The target is diphthamide biosynthesis protein 3, and the binder is a nanobody, numbered sequentially along its chain.

Target sequence: MNGSTNPCVGQMSIYHDEVEIEDFEYDEENDTYYYPCPCGDRFEISGTELKAGKDAAECPSCSLVVKVIYDIEKFRTEDKIKSEEESHPKSTSSAVVN

Starting nanobody: QVQLVESGGGLVQAGDSLRLSCAASGRTDSVVVMGWFRQAPGKERERVASIMVKFGAPDYADSVKGRFTISRDNAKRTLYLQMNTLKPEDTAVYYCAAWNAKMEYYWGQGTQVTVSS

Predicted starting complex, target first:
Amino acid sequence: MNGSTNPCVGQMSIYHDEVEIEDFEYDEENDTYYYPCPCGDRFEISGTELKAGKDAAECPSCSLVVKVIYDIEKFRTEDKIKSEEESHPKSTSSAVVN
Amino acid sequence: QVQLVESGGGLVQAGDSLRLSCAASGRTDSVVVMGWFRQAPGKERERVASIMVKFGAPDYADSVKGRFTISRDNAKRTLYLQMNTLKPEDTAVYYCAAWNAKMEYYWGQGTQVTVSS
């Protein structure tokens, strides 16, 4: 029972395409953010996943992934942060506070 | 809003190549994905190939993988479909499509591709 069992992983780590969370379409009923996938389906990520620190929106129909750009600290203090303006200077630290 | 105009269709023989073009104009800044669809007589319209505008990640229907290549020229706002090793079953009207984050689709008028054996 030793060893990794992860043979079919998406290869999206080589992509640097990033999508701002504000460019996603939000579905309030399901607390889920959507962005169009070229396969004809949508990349999706839930608000719960974003609050947990996930930043990979996955397509349920294919293996494509996009990186979600968002401010996790603002996201954790509000459920919907699309209209709030940020006033902080260029971060007191670029490292994530654990 | 978004206007799409296809060109490059025609009559060719099996094994030939064709290159389709789609010129996009109007309010294209909201477009996230562009693609090619086709519809043969008596069949449903099917997706052939598509590409993310910002990143360029393509996706292909299984029936055309390895034979067709989608590409885009951002400066000219033009989408291409290179179709190699054409078969009679590729005969269809080919449509250019573009859609935004709300999954709202814009369509061209279509261009006929006929592949004779």
């Amino acid at each position: 029972m030793n060893g990794s069992t992860n043979p079919c992983v998406g290869q999206m780590s080589i992509y640097h395409d990033e999508v701002e969370i504000e460019d996603f379409e939000y579905d309030e009923e399901n607390d889920t953010y959507y962005y169009p996938c070229p396969c004809g389906d949508r990349f999706e990520i839930s608000g719960t996943e974003l609050k947990a620190g996930k930043d990979a929106a996955e397509c349920p129909s294919c293996s494509l992934v996009v990186k979600v750009i968002y401010d996790i600290e603002k996201f954790r203090t509000e459920d919907k942060i699309k209209s709030e303006e940020e006033s902080h200077p260029k971060s007191t630290s670029s490292a994530v506070v654990n | 809003q978004v206007q799409l105009v296809e060109s490059g269709g025609g009559l060719v023989q099996a094994g030939d190549s064709l290159r389709l073009s789609c010129a996009a104009s109007g309010r294209t800044d909201s477009v996230v994905v562009m693609g090619w669809f086709r519809q043969a007589p008596g069949k449903e319209r099917e997706r052939v190939a598509s590409i993310m505008v910002k990143f360029g990640a393509p996706d292909y229907a299984d029936s055309v993988k390895g034979r067709f290549t989608i590409s885009r020229d951002n400066a000219k706002r033009t989408l291409y479909l290179q179709m190699n090793t054409l078969k009679p079953e590729d005969t269809a009207v080919y449509y250019c499509a573009a859609w935004n984050a709300k999954m709202e689709y814009y369509w061209g008028q279509g261009t006929q591709v006929t592949v004779s054996s």

Every structure here is predicted, and every verdict on binding is computed from those models rather than measured.

The first variant makes two replacements in the nanobody: V to I at position 32 in CDR1, which rests against target Y35 and P36, and K to R at position 54 in CDR2, which only grazes target D17 and E18. This binder is predicted to hold the target more tightly than the starting design, and it becomes the baseline. I32 keeps the same partners, while R54 forms a salt bridge with D17 and a hydrogen bond to the E18 backbone. Arginine suits this acidic stretch, although the gain cannot be assigned to either replacement alone.

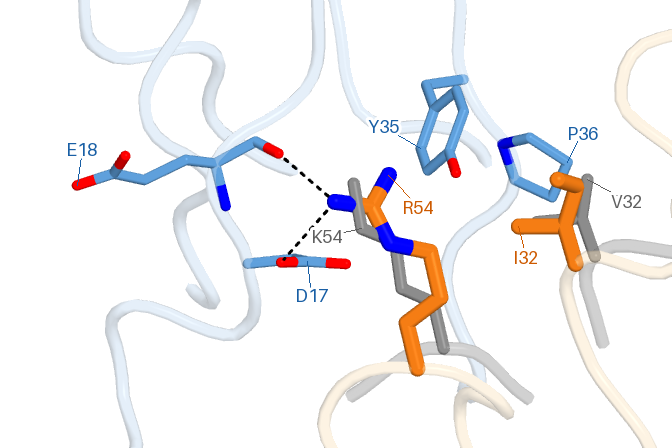
V to I at position 32 and K to R at position 54 near target D17, E18, Y35 and P36, with old side chains in gray, new ones in orange and target residues in blue. Throughout, dashed lines are the polar contacts of just the one model drawn; the discussion ignores those that don't recur across predictions.

Next comes F to Y at position 55, a CDR2 residue lying against target H16 and D17. The binder ends up with weaker predicted binding, and F55 stays. Tyrosine touches the same residues, so the contacts do not explain the loss; its hydroxyl may give up water without finding a partner.

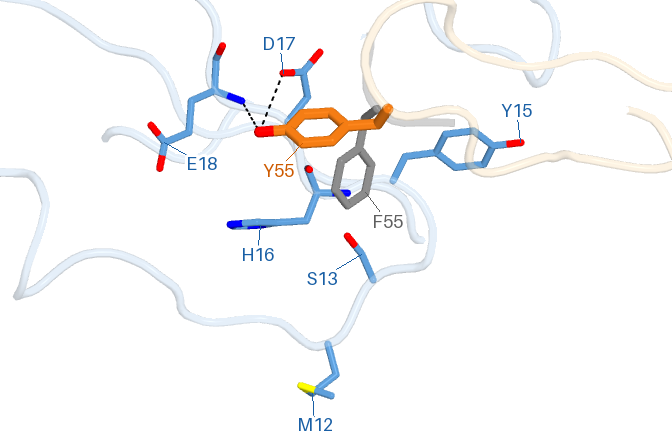
F to Y at position 55, beside target H16 and D17.

The third variant combines D to S at position 59 in CDR2 with N to Y at position 100 and K to Y at position 102 in CDR3. D59 contacts target P38 and C39, N100 brushes P36, and K102 lies against E25. Together these are predicted to impair binding severely, and the baseline stands. The model finds no reliable placement for the binder. Two new rings may crowd CDR3, but no single cause is isolated.

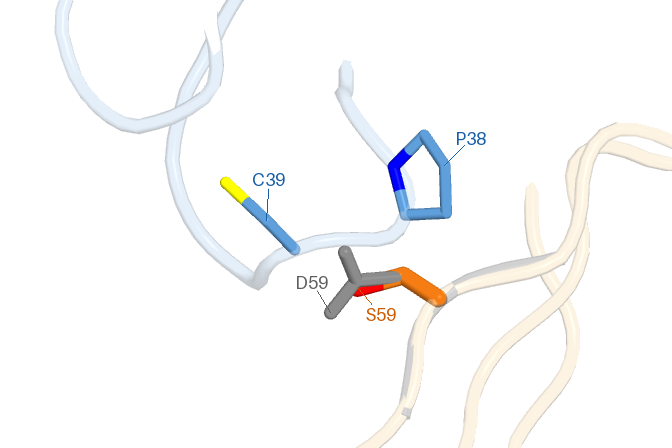
D to S at position 59 near target P38 and C39, with the variant superimposed on the earlier pose.

K to R at position 102 alone changes the side chain that meets target E25. This binder is expected to bind less tightly than the baseline, so lysine remains. Arginine keeps the contact and adds a salt bridge with E25, which leaves the loss unexplained. An added charge pair need not improve the interface as a whole.

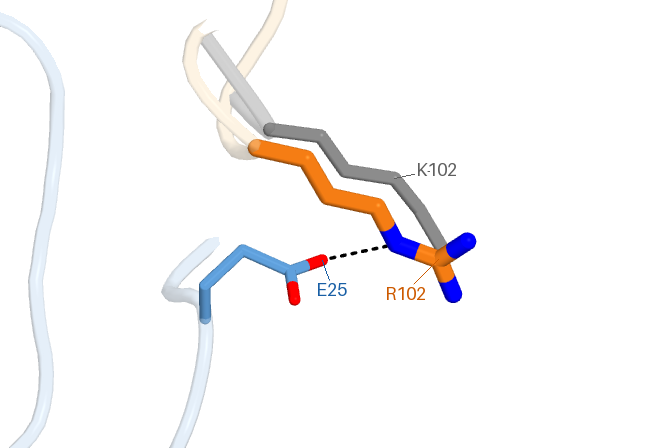
K to R at position 102, facing target E25.

Another variant pairs R to Y at position 54, which bonds to target D17 and E18, with D to S at position 59, over P38 and C39. Predicted binding ends up about as before, and neither is adopted. Y54 merely skims target Y35, S59 retains only P38, and binder F55 trades H16 for V19. Unless the changes offset one another, the polar bonds of R54 appear dispensable.

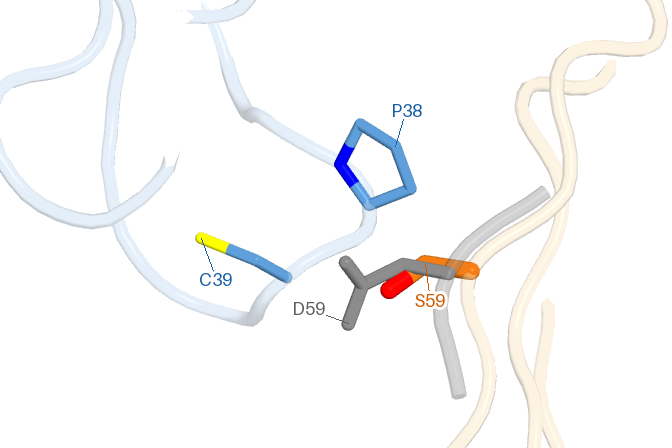
D to S at position 59, beside target P38 and C39.

The sixth variant carries I to A at position 32, against target Y35 and P36; R to K at position 54, bonded to D17 and E18; and K to R at position 102, against E25. These make little net difference to modelled binding, and the baseline is unchanged. A32 still reaches both partners, K54 forms a salt bridge with target D23, and R102 stays against E25. Framework residue R47 loses its hydrogen bond to the target C39 backbone. Position 32 seems not to demand bulk, and the acidic surface offers position 54 alternative partners.

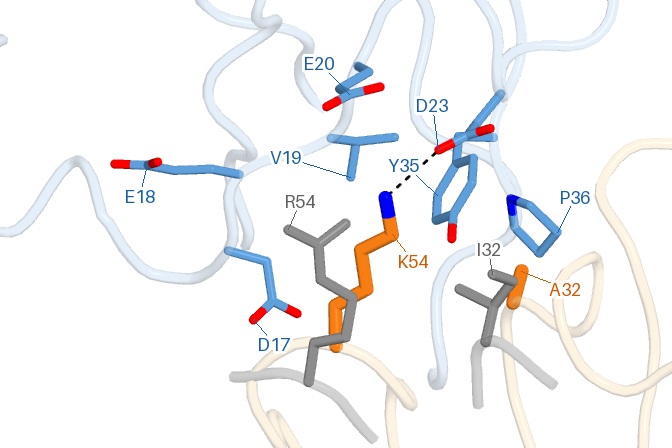
R to K at position 54 and I to A at position 32, near target D17, E18, D23, Y35 and P36.

S to L at position 50 is then combined with R to G at position 54. S50, in CDR2, sits against target P38 and hydrogen bonds to its backbone, while R54 engages D17 and E18. This binder is expected to bind far more weakly than the baseline and is discarded. No dependable complex emerges. Leucine cannot make the serine's hydrogen bond and needs more room, a plausible cause, though glycine may also loosen the loop.

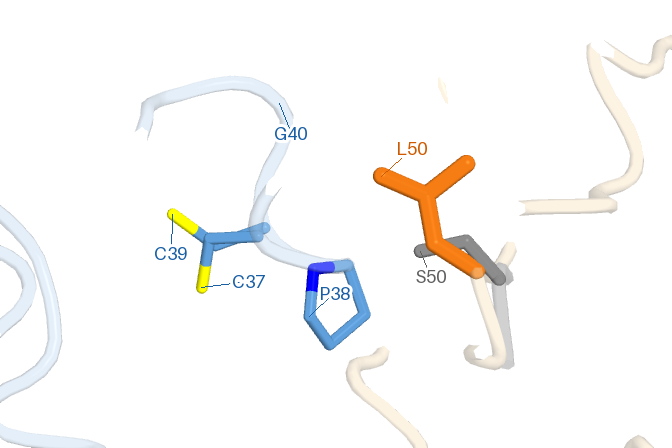
S to L at position 50 near target P38 and C39, with the variant superimposed on the earlier pose.

The eighth variant has I to W at position 51 in CDR2, which hardly reaches target P38, and W to I at position 99 in CDR3, which rests on P36. Computed binding ends up much worse, and both are dropped. The binder has no convincing docked position. Aromatic rings pack well against proline, so losing W99 may matter, as may forcing a large ring into position 51.

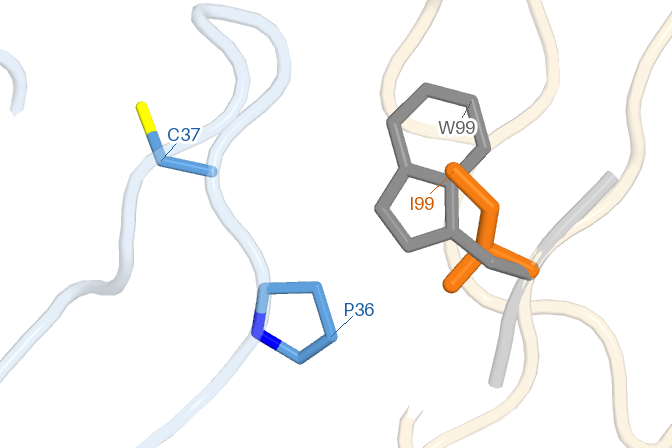
W to I at position 99 near target P36 and C37, with the variant superimposed on the earlier pose.

I to P at position 51, at the fringe of target P38, comes next with D to Y at position 59, which contacts P38 and C39. The pair is predicted to weaken binding greatly and is not kept. The model cannot settle on a complex. Proline lacks a backbone hydrogen donor and could distort the strand entering CDR2, but this variant cannot separate the two effects.

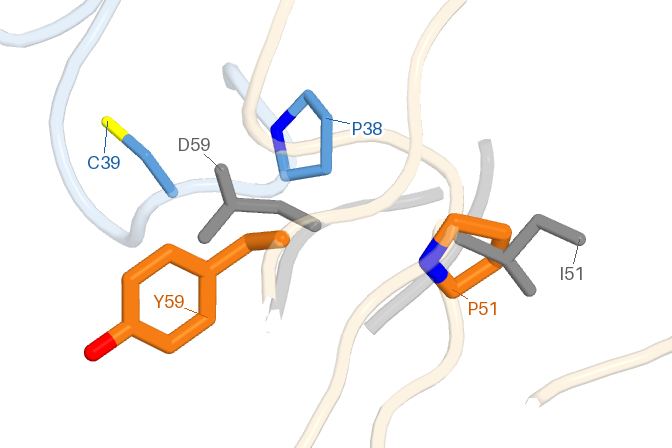
D to Y at position 59 and I to P at position 51 near target P38 and C39, with the variant superimposed on the earlier pose.

The tenth variant joins I to W at position 51, R to Q at position 54 and M to I at position 103. I51 grazes target P38, R54 bonds to D17 and E18, and M103 in CDR3 lies against P36 and R42. The binder is expected to bind much less tightly than the baseline, which stands. Its placement is again uncertain. Every variant altering I51 has fared badly, suggesting a role in supporting the loop, although each carries other replacements.

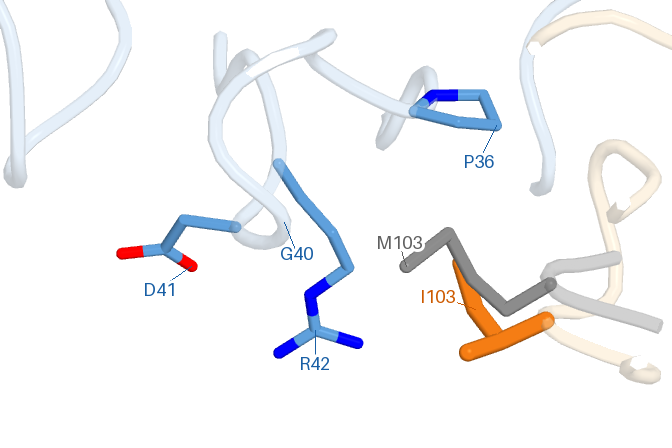
M to I at position 103, near target P36 and R42.

M to Q at position 52 is paired with W to L at position 99. M52, in CDR2, nestles among target H16, Y35, P38 and F43, while W99 covers P36. Predicted binding ends up far weaker, and neither is retained. The model offers no trustworthy pose. Glutamine brings a polar amide to a largely hydrophobic patch and leucine removes a broad ring, so either could be responsible.

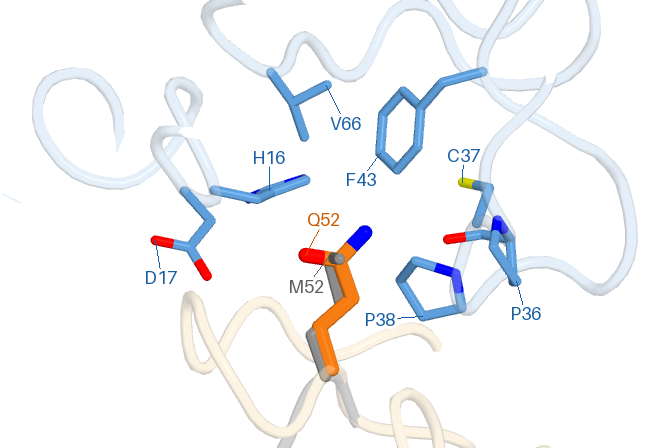
M to Q at position 52 near target H16, P38 and F43, with the variant superimposed on the earlier pose.

The twelfth variant makes only D to Y at position 59, over target P38 and C39. This replacement is predicted to improve binding, and the variant becomes the baseline. Y59 has the same partners, while binder F55 loses contact with H16. An aromatic ring plausibly covers proline and cysteine better than a short carboxylate does, and it removes a negative charge facing an acidic target. The result also points to proline at position 51 as the problem in the earlier pairing.

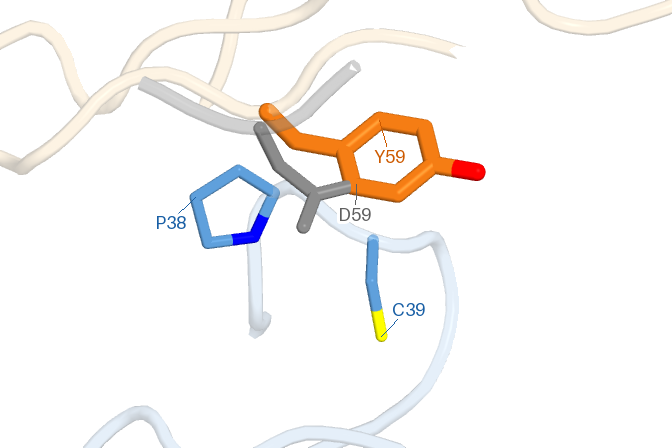
D to Y at position 59, against target P38 and C39.

From this baseline, M to N at position 52, which contacts target Y35, P38 and F43, accompanies Y to L at position 59, over P38 and C39. The binder is expected to bind far less tightly, and both are rejected. The pose shifts: N52 only skims H16, D17, Y35 and P38, and no longer reaches F43. L59 adds target L64 and binder A101 meets P36, but R47 loses its hydrogen bond to C39. Losing the hydrophobic anchor at position 52 is a plausible cause, though the loss of the tyrosine may contribute.

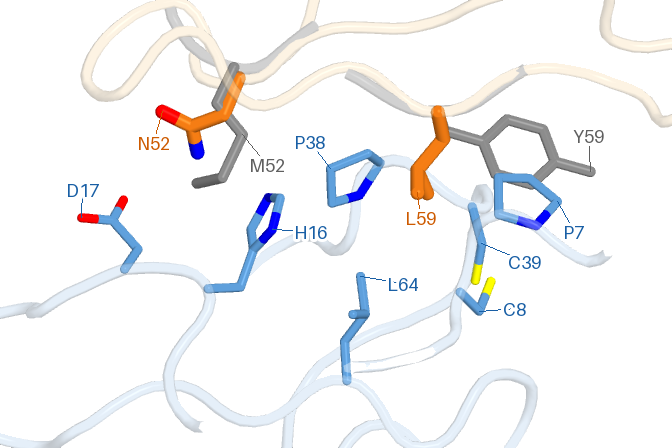
Y to L at position 59 and M to N at position 52 near target H16, D17, P38, C39 and L64, with the old binder superimposed on the new pose.

The next variant has M to F at position 52, among target Y35, P38 and F43; G to D at position 56, at the edge of D17; and N to D at position 100, brushing P36. Computed binding ends up worse, so the baseline remains. F52 preserves the methionine's contacts, D56 finds no stable partner, and D100 still only brushes P36. Binder A57 gains H16, but W99 loses P36. The added carboxylates may be repelled by the acidic target, or the rigid F52 may unsettle nearby packing.

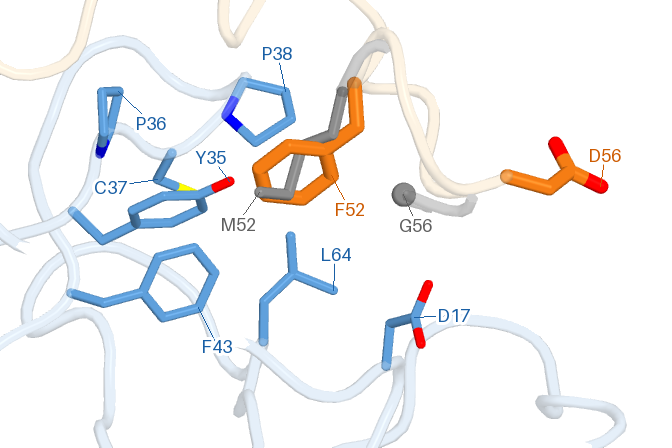
M to F at position 52 and G to D at position 56, near target D17, Y35, P38 and F43.

A to N at position 57 changes a CDR2 residue that lightly touches target P38 and L64. It makes no real difference to predicted binding and is not adopted. N57 makes only glancing contact with D17 and P38, consistent with a tolerant position at the rim.

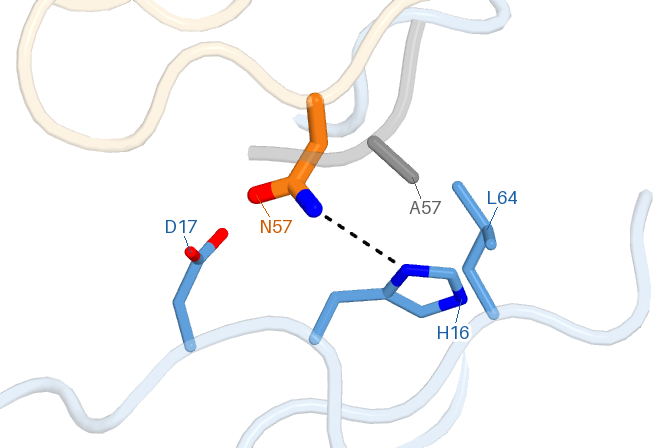
A to N at position 57, near target H16, D17 and L64.

A to N at position 57 then appears with P to T at position 58 and A to V at position 101. A57 skims target P38 and L64, P58 has no persistent target contact, and A101 in CDR3 just reaches D23, E25 and P36. This binder is expected to bind more tightly than the baseline, and all three are kept. V101 packs against F24, E25 and P36, N57 and T58 remain peripheral, and binder F55 gains E18. Valine filling space left by alanine is the likeliest explanation, since N57 alone changes little, but removing the proline may also help.

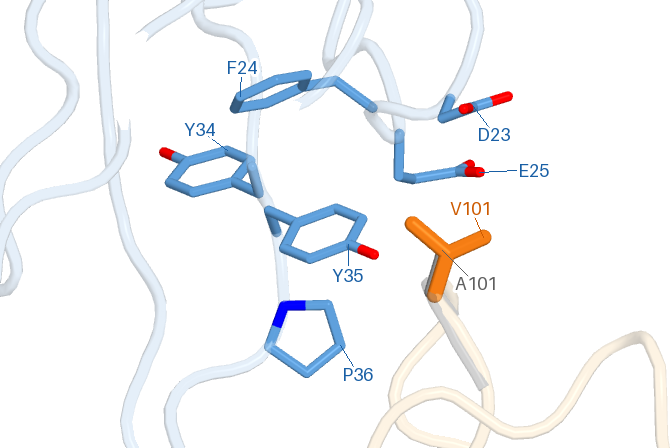
A to V at position 101, against target F24, E25 and P36.

This last variant is the best overall, with a confidently modelled interface and predicted binding far stronger than at the start. It carries I32, R54, N57, T58, Y59 and V101.

Final nanobody: QVQLVESGGGLVQAGDSLRLSCAASGRTDSVIVMGWFRQAPGKERERVASIMVRFGNTYYADSVKGRFTISRDNAKRTLYLQMNTLKPEDTAVYYCAAWNVKMEYYWGQGTQVTVSS

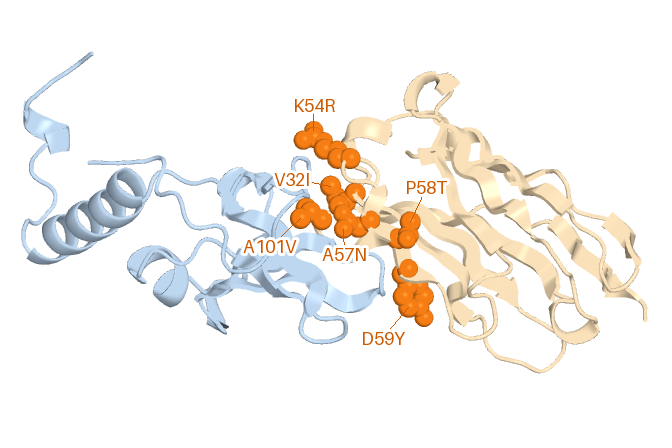
The final complex, with the target in pale blue, the binder in pale orange and side chains that differ from the start as orange spheres.

The predictions favor a binder that covers the target's Y35 to C39 segment with hydrophobic and aromatic side chains. Binder I32, V33, W99, V101 and M103 surround target P36, with V101 extending to F24 and M103 to R42. M52 spans target Y35, P38 and F43, and tyrosine at position 59 covers P38 and C39, the only gain shown by a lone replacement. The small S50 and framework R47 supply hydrogen bonds to the P38 and C39 backbone. Along the acidic flanks, the models prefer phenylalanine to tyrosine at position 55, against target D17 to V19, and lysine to arginine at position 102, which in the final complex forms a salt bridge with E25. Positions 32, 54 and 57 appear more forgiving, and R54 is not among the final model's main contacts.

The predictions argue against bulk at position 50, tryptophan or proline at position 51, polar amides at position 52, smaller aliphatic residues in place of W99, and added negative charge. These cautions all come from combined replacements, so they identify likely risks rather than isolated causes.